# Fitting a nanobody to a Cytophagales protein

A tryptophan stands out from a helix of the target, a polymerase nucleotidyl transferase domain-containing protein from Cytophagales. The binding site runs along this helical surface and onto a nearby strand.

Target: MEATINPAIEPIVREFKTALQAMYGDRLREVILYGSYARGDYDDESDIDLMVVLSDEKVNTIGEVWKMGDLTTGLLFDYGKVISVLPVAASRFTTSYMPVYQNARREGIML

Starting nanobody: EVQLVESGGGVVQPGGSLRLSCAASGFTSSGGSSYWYRQAAGIERELIASIRLGGSARYVDSVKGRFTISRDNSENTMYLQMNSLRAEDTGLYYCARFGFESGGDGGVKLYWGQGTLVTVSS

Predicted starting complex, target first:
């Protein structure tokens, strides 16, 4: 079954991914939409939850969130939608049993 | 427990000034970007200003040149200096800040204050 992205957020998530490709280059493995927008149970106040899978062996989560700060602030100004980012190493995304990673693997939409 | 508390709102004449404060407590990191929003009656909440750790500021055109966002590095307090106030600046002003939820799943989240009311009227 083909996954669908809400048309109202699709331009936002595509612009986000394009900017991340420029910012991270080959370090960027995947951008995954998860949470309410991936499940379809969002409302007007829902954050856009995006997982940023990086090739790095170890990921400094706070540091990577700060690196994306100008981008997420700009999209907030442009579109009025909050993007909640979760940077993660590819190995941790693949192997971790934490619910957020299990749910993203099961129900997430690869962008 | 994460908390944001706005203060400094009030009633002011057109052309007047106010300084809003946003006191933050309970955050586990000094983290990322902080914001001021406003909401007039019957209108969606509007982002009006942002500031990053390190002091970069950004504004929407309608407030540029009149409002100044700033941050007290030592006290976890953010400010909005509002000059040359107009009737259309009337509304509820919220501060918002990204931070990490203690005991959460590792993602960043935007936290909100309760708002402080600014009324610009003659």
């Amino acid at each position: 079954m083909e996954a669908t992205i809400n048309p109202a957020i699709e331009p936002i998530v595509r612009e986000f991914k394009t900017a991340l490709q420029a910012m991270y280059g080959d370090r960027l493995r995947e951008v995954i939409l998860y949470g309410s927008y991936a499940r379809g149970d969002y409302d007007d106040e829902s954050d856009i939850d995006l997982m940023v899978v990086l090739s790095d062996e170890k990921v400094n989560t706070i540091g990577e969130v700060w690196k994306m700060g100008d981008l997420t602030t700009g999209l907030l100004f442009d579109y009025g939608k909050v993007i909640s980012v979760l940077p993660v190493a590819a190995s941790r995304f693949t192997t971790s049993y934490m619910p957020v990673y299990q749910n993203a693997r099961r129900e997430g939409i690869m962008l | 427990e994460v908390q944001l508390v706005e203060s400094g709102g009030g009633v002011v004449q057109p052309g007047g000034s106010l300084r809003l404060s946003c006191a933050a407590s309970g955050f586990t990191s000094s983290g990322g970007s902080s914001y001021w929003y406003r909401q007039a009656a019957g209108i969606e909440r509007e982002l009006i200003a942002s500031i990053r750790l390190g002091g970069s500021a950004r504004y929407v055109d309608s407030v540029k040149g009149r409002f100044t966002i700033s941050r007290d590095n030592s006290e976890n307090t953010m400010y909005l200096q509002m000059n040359s106030l107009r009737a259309e600046d009337t509304g509820l002003y919220y501060c918002a800040r990204f931070g990490f939820e203690s005991g959460g799943d590792g993602g960043v989240k935007l936290y909100w204050g309760q708002g402080t009311l600014v009324t610009v009227s003659s």

Every structure and binding effect here is computed, not measured. Each candidate alters the template, meaning the best nanobody so far. Numbering is sequential along each chain, not by antibody convention.

## CDR1 and CDR3 at the helix and strand

Problem: How do G32→A and F98→Y together look for binding?

Solution: Unremarkable, with predicted binding about unchanged, so the template stays. Binder Y98 keeps phenylalanine's contact with target V82 and adds a hydrogen bond to the target's I83 backbone. However, binder position 32 no longer grazes target W66, and binder S33 loses its hydrogen bond to target T73. Gains and losses may cancel.

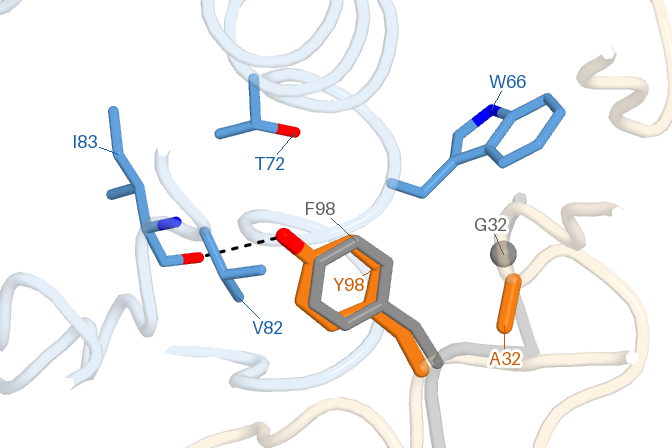
G32→A and F98→Y, with old side chains gray, new ones orange, and target W66, T72, V82 and I83 blue. In every panel, a dashed line is a polar contact in that particular model; a bond that most other predictions lack is treated as absent in the text.

Problem: Does V108→F compromise binding?

Solution: Yes, predicted binding suffers severely. The valine rests against target V65 and makes a backbone hydrogen bond with target S84. The candidate cannot be placed reliably, so no new contacts explain the loss.

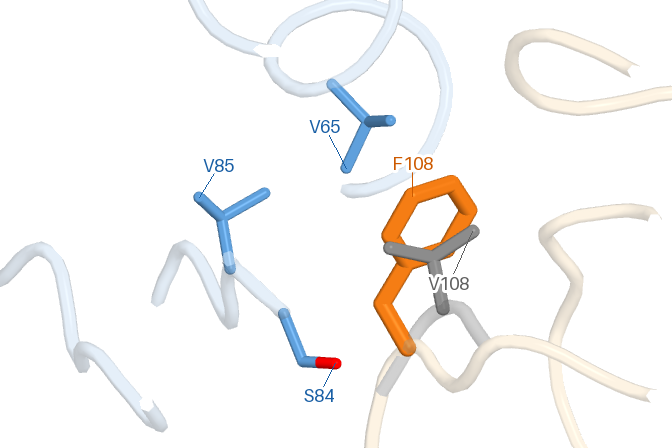
V108→F beside target V65, S84 and V85.

## Along the helical face

Problem: Would R52→Y hurt the binder's grip?

Solution: Yes, it is expected to weaken it greatly. The arginine forms a salt bridge with target D70 and a hydrogen bond to the target's W66 backbone. Neutral tyrosine cannot replace that charge pairing, which may be why no convincing complex emerges.

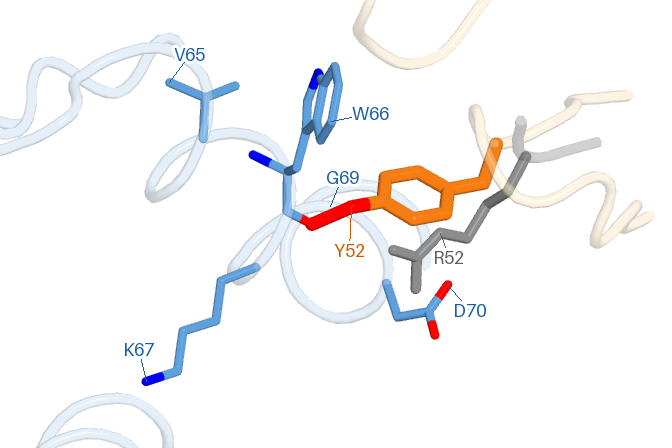
R52→Y near target W66, G69 and D70.

Problem: With F100→D, would the binder hold on more firmly?

Solution: No, far less firmly in the prediction, and its placement becomes uncertain. The phenylalanine covers target T61, I62 and V65. Burying a charged aspartate against this largely nonpolar patch is probably costly.

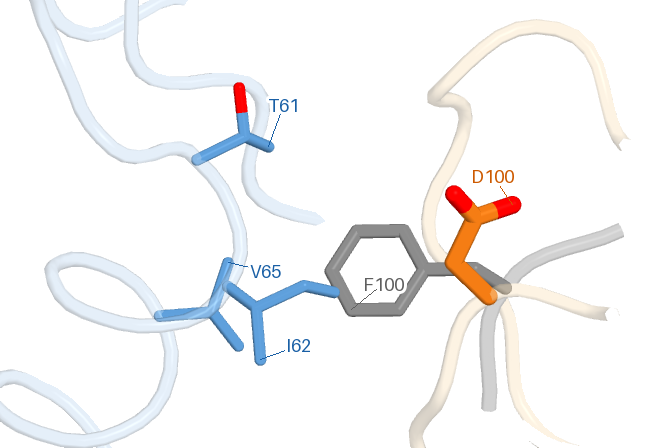
F100→D facing target T61, I62 and V65.

Problem: How does R58→M look for binding?

Solution: Very poor; modelled binding deteriorates sharply, with no dependable pose. The arginine lies against target F77. Methionine can also contact aromatic rings, so arginine's charge or flat guanidinium group may be what counts.

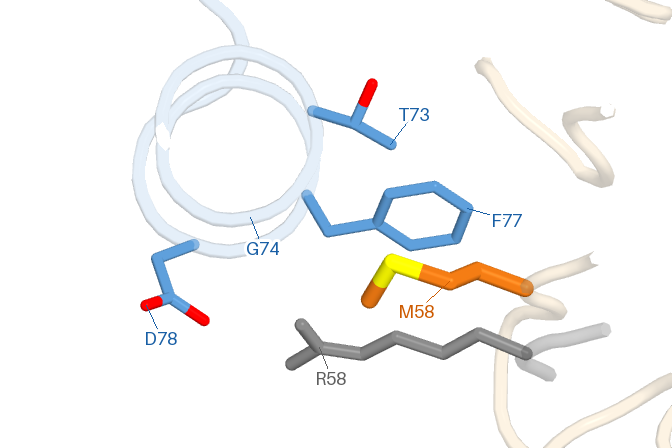
R58→M near target F77 and D78.

Problem: Does R52→W compromise binding?

Solution: Yes, predicted binding falls, though less than with tyrosine. The pose is again unresolved. Neither aromatic residue can reproduce arginine's salt bridge to target D70, suggesting that bulk is no substitute for charge here.

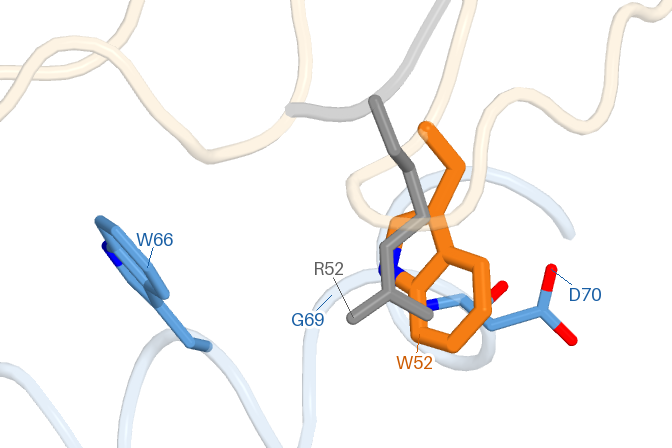
R52→W beside target W66, G69 and D70.

Problem: Would G31→V hurt the binder's grip?

Solution: No, it is predicted to improve it. Glycine only brushes target W66, whereas valine nestles against target I62 and V65, plausibly burying more hydrophobic surface. This candidate becomes the template.

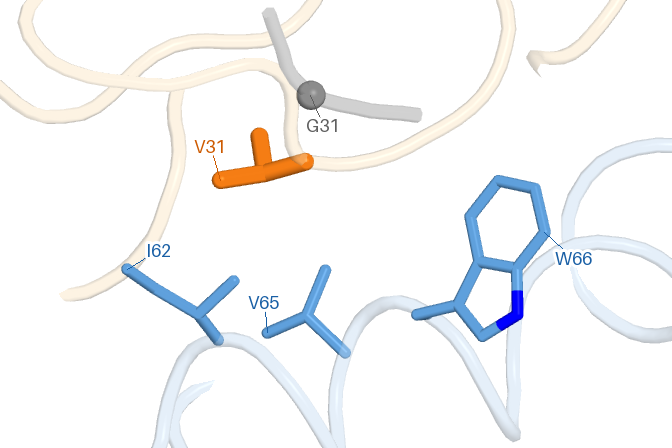
G31→V with target I62, V65 and W66.

## CDR3 and the strand region

Problem: With G107→S and V108→F together, would the binder hold on more firmly?

Solution: Yes, much more firmly by prediction, and both changes enter the template. Binder position 107 shifts its faint contacts from target Y34, V85 and L86 to target V100. Binder F108 still meets target V65, though without valine's backbone hydrogen bonds. Binder V31 gains target W66, while binder F100 loses target I62.

Since V108→F alone scores poorly in the starting nanobody, its effect apparently depends on binder S107, V31 or both. Neither new change can take sole credit.

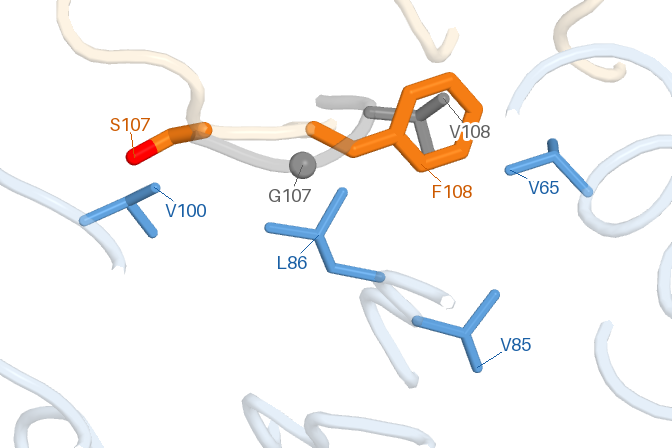
G107→S and V108→F near target V65, V85, L86 and V100.

Problem: How does G104→A look for binding?

Solution: Poor; computed binding declines. Glycine has no lasting target contact, and alanine merely skims target T61. The contacts explain little, though the loop may need glycine's backbone freedom.

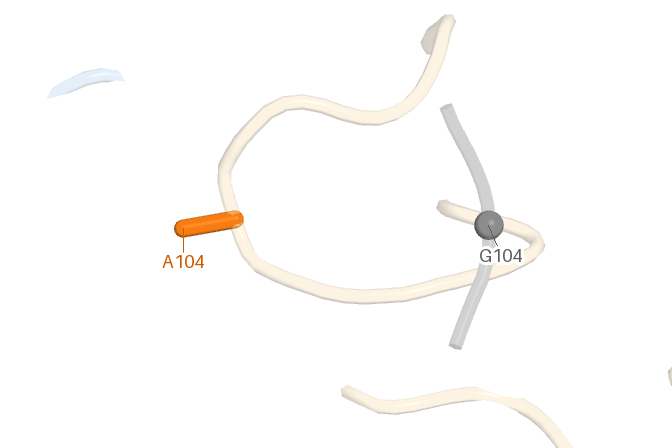
G104→A, with the old binder overlaid on the new pose and no target residue near enough to draw.

Problem: Does D105→P compromise binding?

Solution: Yes, the predicted loss is large. Light contacts with target M98 and V100 give way to one with target L86. Binder R52 gains contact with target G69, and binder R58 a salt bridge to target D78, but these do not compensate. Proline's rigidity may distort the loop.

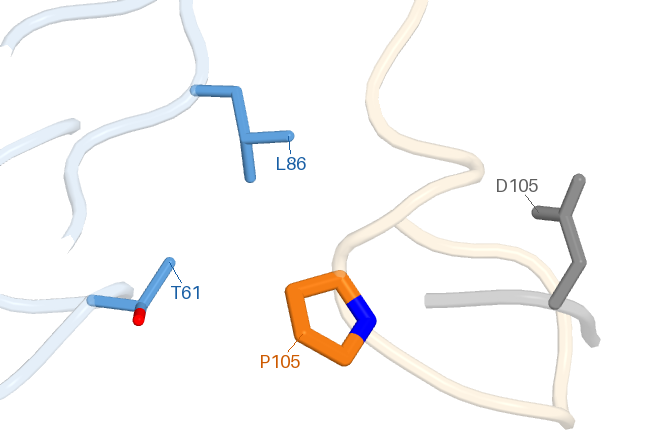
D105→P near target T61 and L86, with the old binder overlaid on the new pose.

Problem: Would F98→P hurt the binder's grip?

Solution: Yes, it is expected to weaken it drastically, leaving no trustworthy pose. The phenylalanine sits against target V82 and I83. Proline removes the aromatic ring and a backbone hydrogen-bond donor, possibly unsettling the base of CDR3.

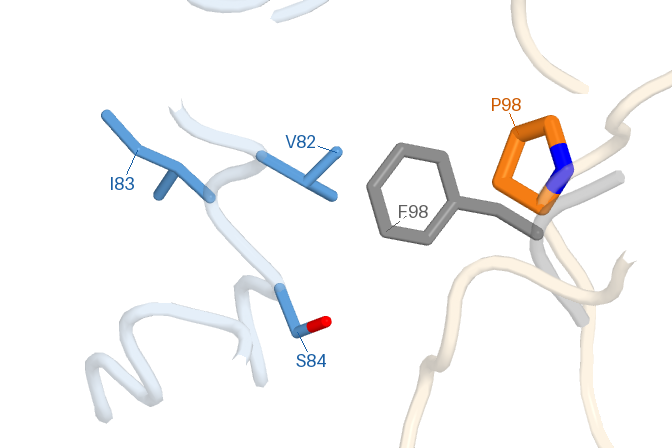
F98→P beside target V82, I83 and S84.

Problem: With G106→I and F108→L, would the binder hold on more firmly?

Solution: No, its modelled hold is far weaker. Isoleucine presses against target L86, M98 and Y101, a patch glycine hardly reaches, and leucine retains the contact with target V65. Added contact does not explain the loss; reduced flexibility or the missing ring might.

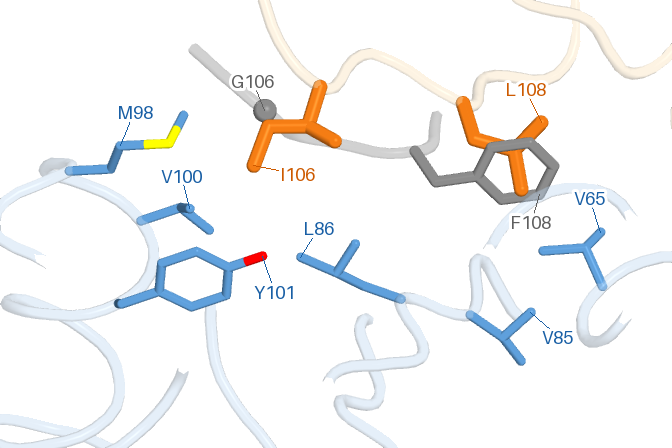
G106→I and F108→L with target V65, L86, M98 and Y101.

Problem: How does S107→F look for binding?

Solution: Very poor; predicted binding drops steeply. Serine only grazes target V100, while phenylalanine leans on target L86 and V100. Despite this extra packing, the position seems better suited to a small polar residue.

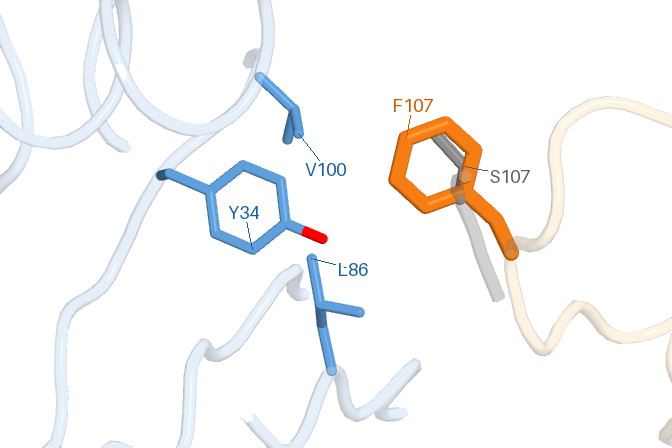
S107→F near target Y34, L86 and V100.

## The three loops across the site

Problem: Does S33→T compromise binding?

Solution: It doesn't; predicted binding strengthens, and the template takes this change. Serine lightly touches target G69 and T73, and threonine only T73, so the contacts offer no clear reason. The branched side chain may steady CDR1.

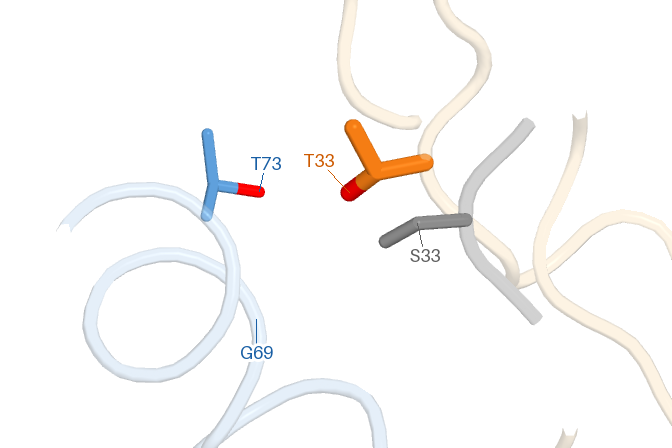
S33→T beside target G69 and T73.

Problem: Would S107→T with F108→W hurt the binder's grip?

Solution: Yes, the pair is predicted to weaken it. In the current template, binder S107 hydrogen-bonds to target Y34, a bond threonine loses. Tryptophan keeps target V65 and the backbone bond with target V85, but trades packing against V85 for target I62. Binder V31, F98 and F100 each lose a partner, suggesting crowding, though neither change is isolated.

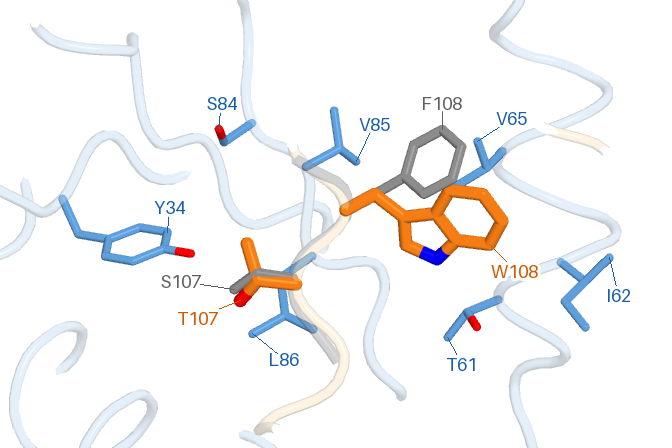
S107→T and F108→W among target Y34, I62, V65 and V85.

Problem: With R58→W, would the binder hold on more firmly?

Solution: No, much less firmly by prediction. Arginine's contact with target F77 gives way to an uncertain pose. As with methionine, a hydrophobic replacement falls short, again suggesting a role for positive charge.

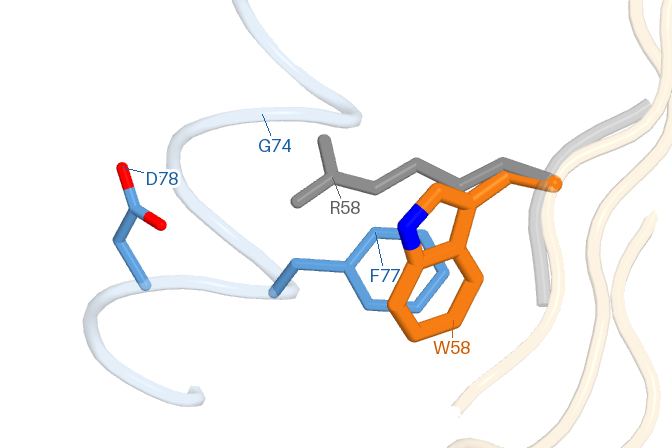
R58→W overlaid on the earlier design's pose, near target G74, F77 and D78.

## The whole interface

The best design carries G31→V, S33→T, G107→S and V108→F. It is predicted to bind far better than the start, with a confidently modelled interface.

Final nanobody: EVQLVESGGGVVQPGGSLRLSCAASGFTSSVGTSYWYRQAAGIERELIASIRLGGSARYVDSVKGRFTISRDNSENTMYLQMNSLRAEDTGLYYCARFGFESGGDGSFKLYWGQGTLVTVSS

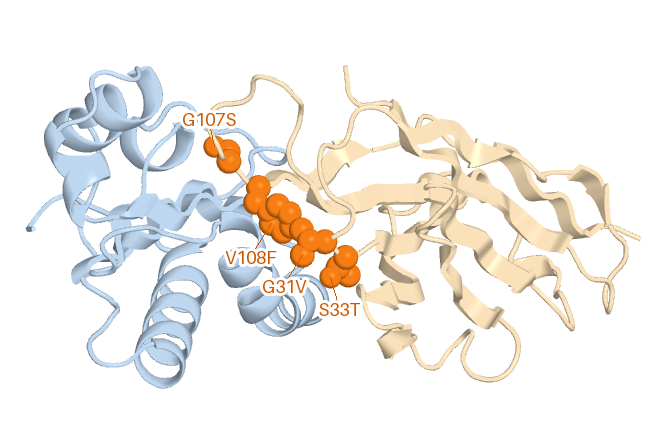
The final complex, with the target pale blue, the binder pale orange and changed side chains as orange spheres.

The predictions favor hydrophobic cover for target I62, V65 and W66, supplied by binder V31, L53, F100 and F108, with F108 favored only alongside S107 and V31. Binder F98 and L110 cover target V82, while binder Y35, L47 and V60 meet the patch formed by target T73, L76 and F77.

Among polar binder residues, they favor arginine at 52 for target D70, arginine at 58 against target F77, serine at 107 for target Y34, and threonine at 33. They disfavor replacing either arginine with an aromatic or hydrophobic residue, aspartate at binder position 100, proline at 98 or 105, and further bulk around G104, G106 and S107, even where it adds contacts.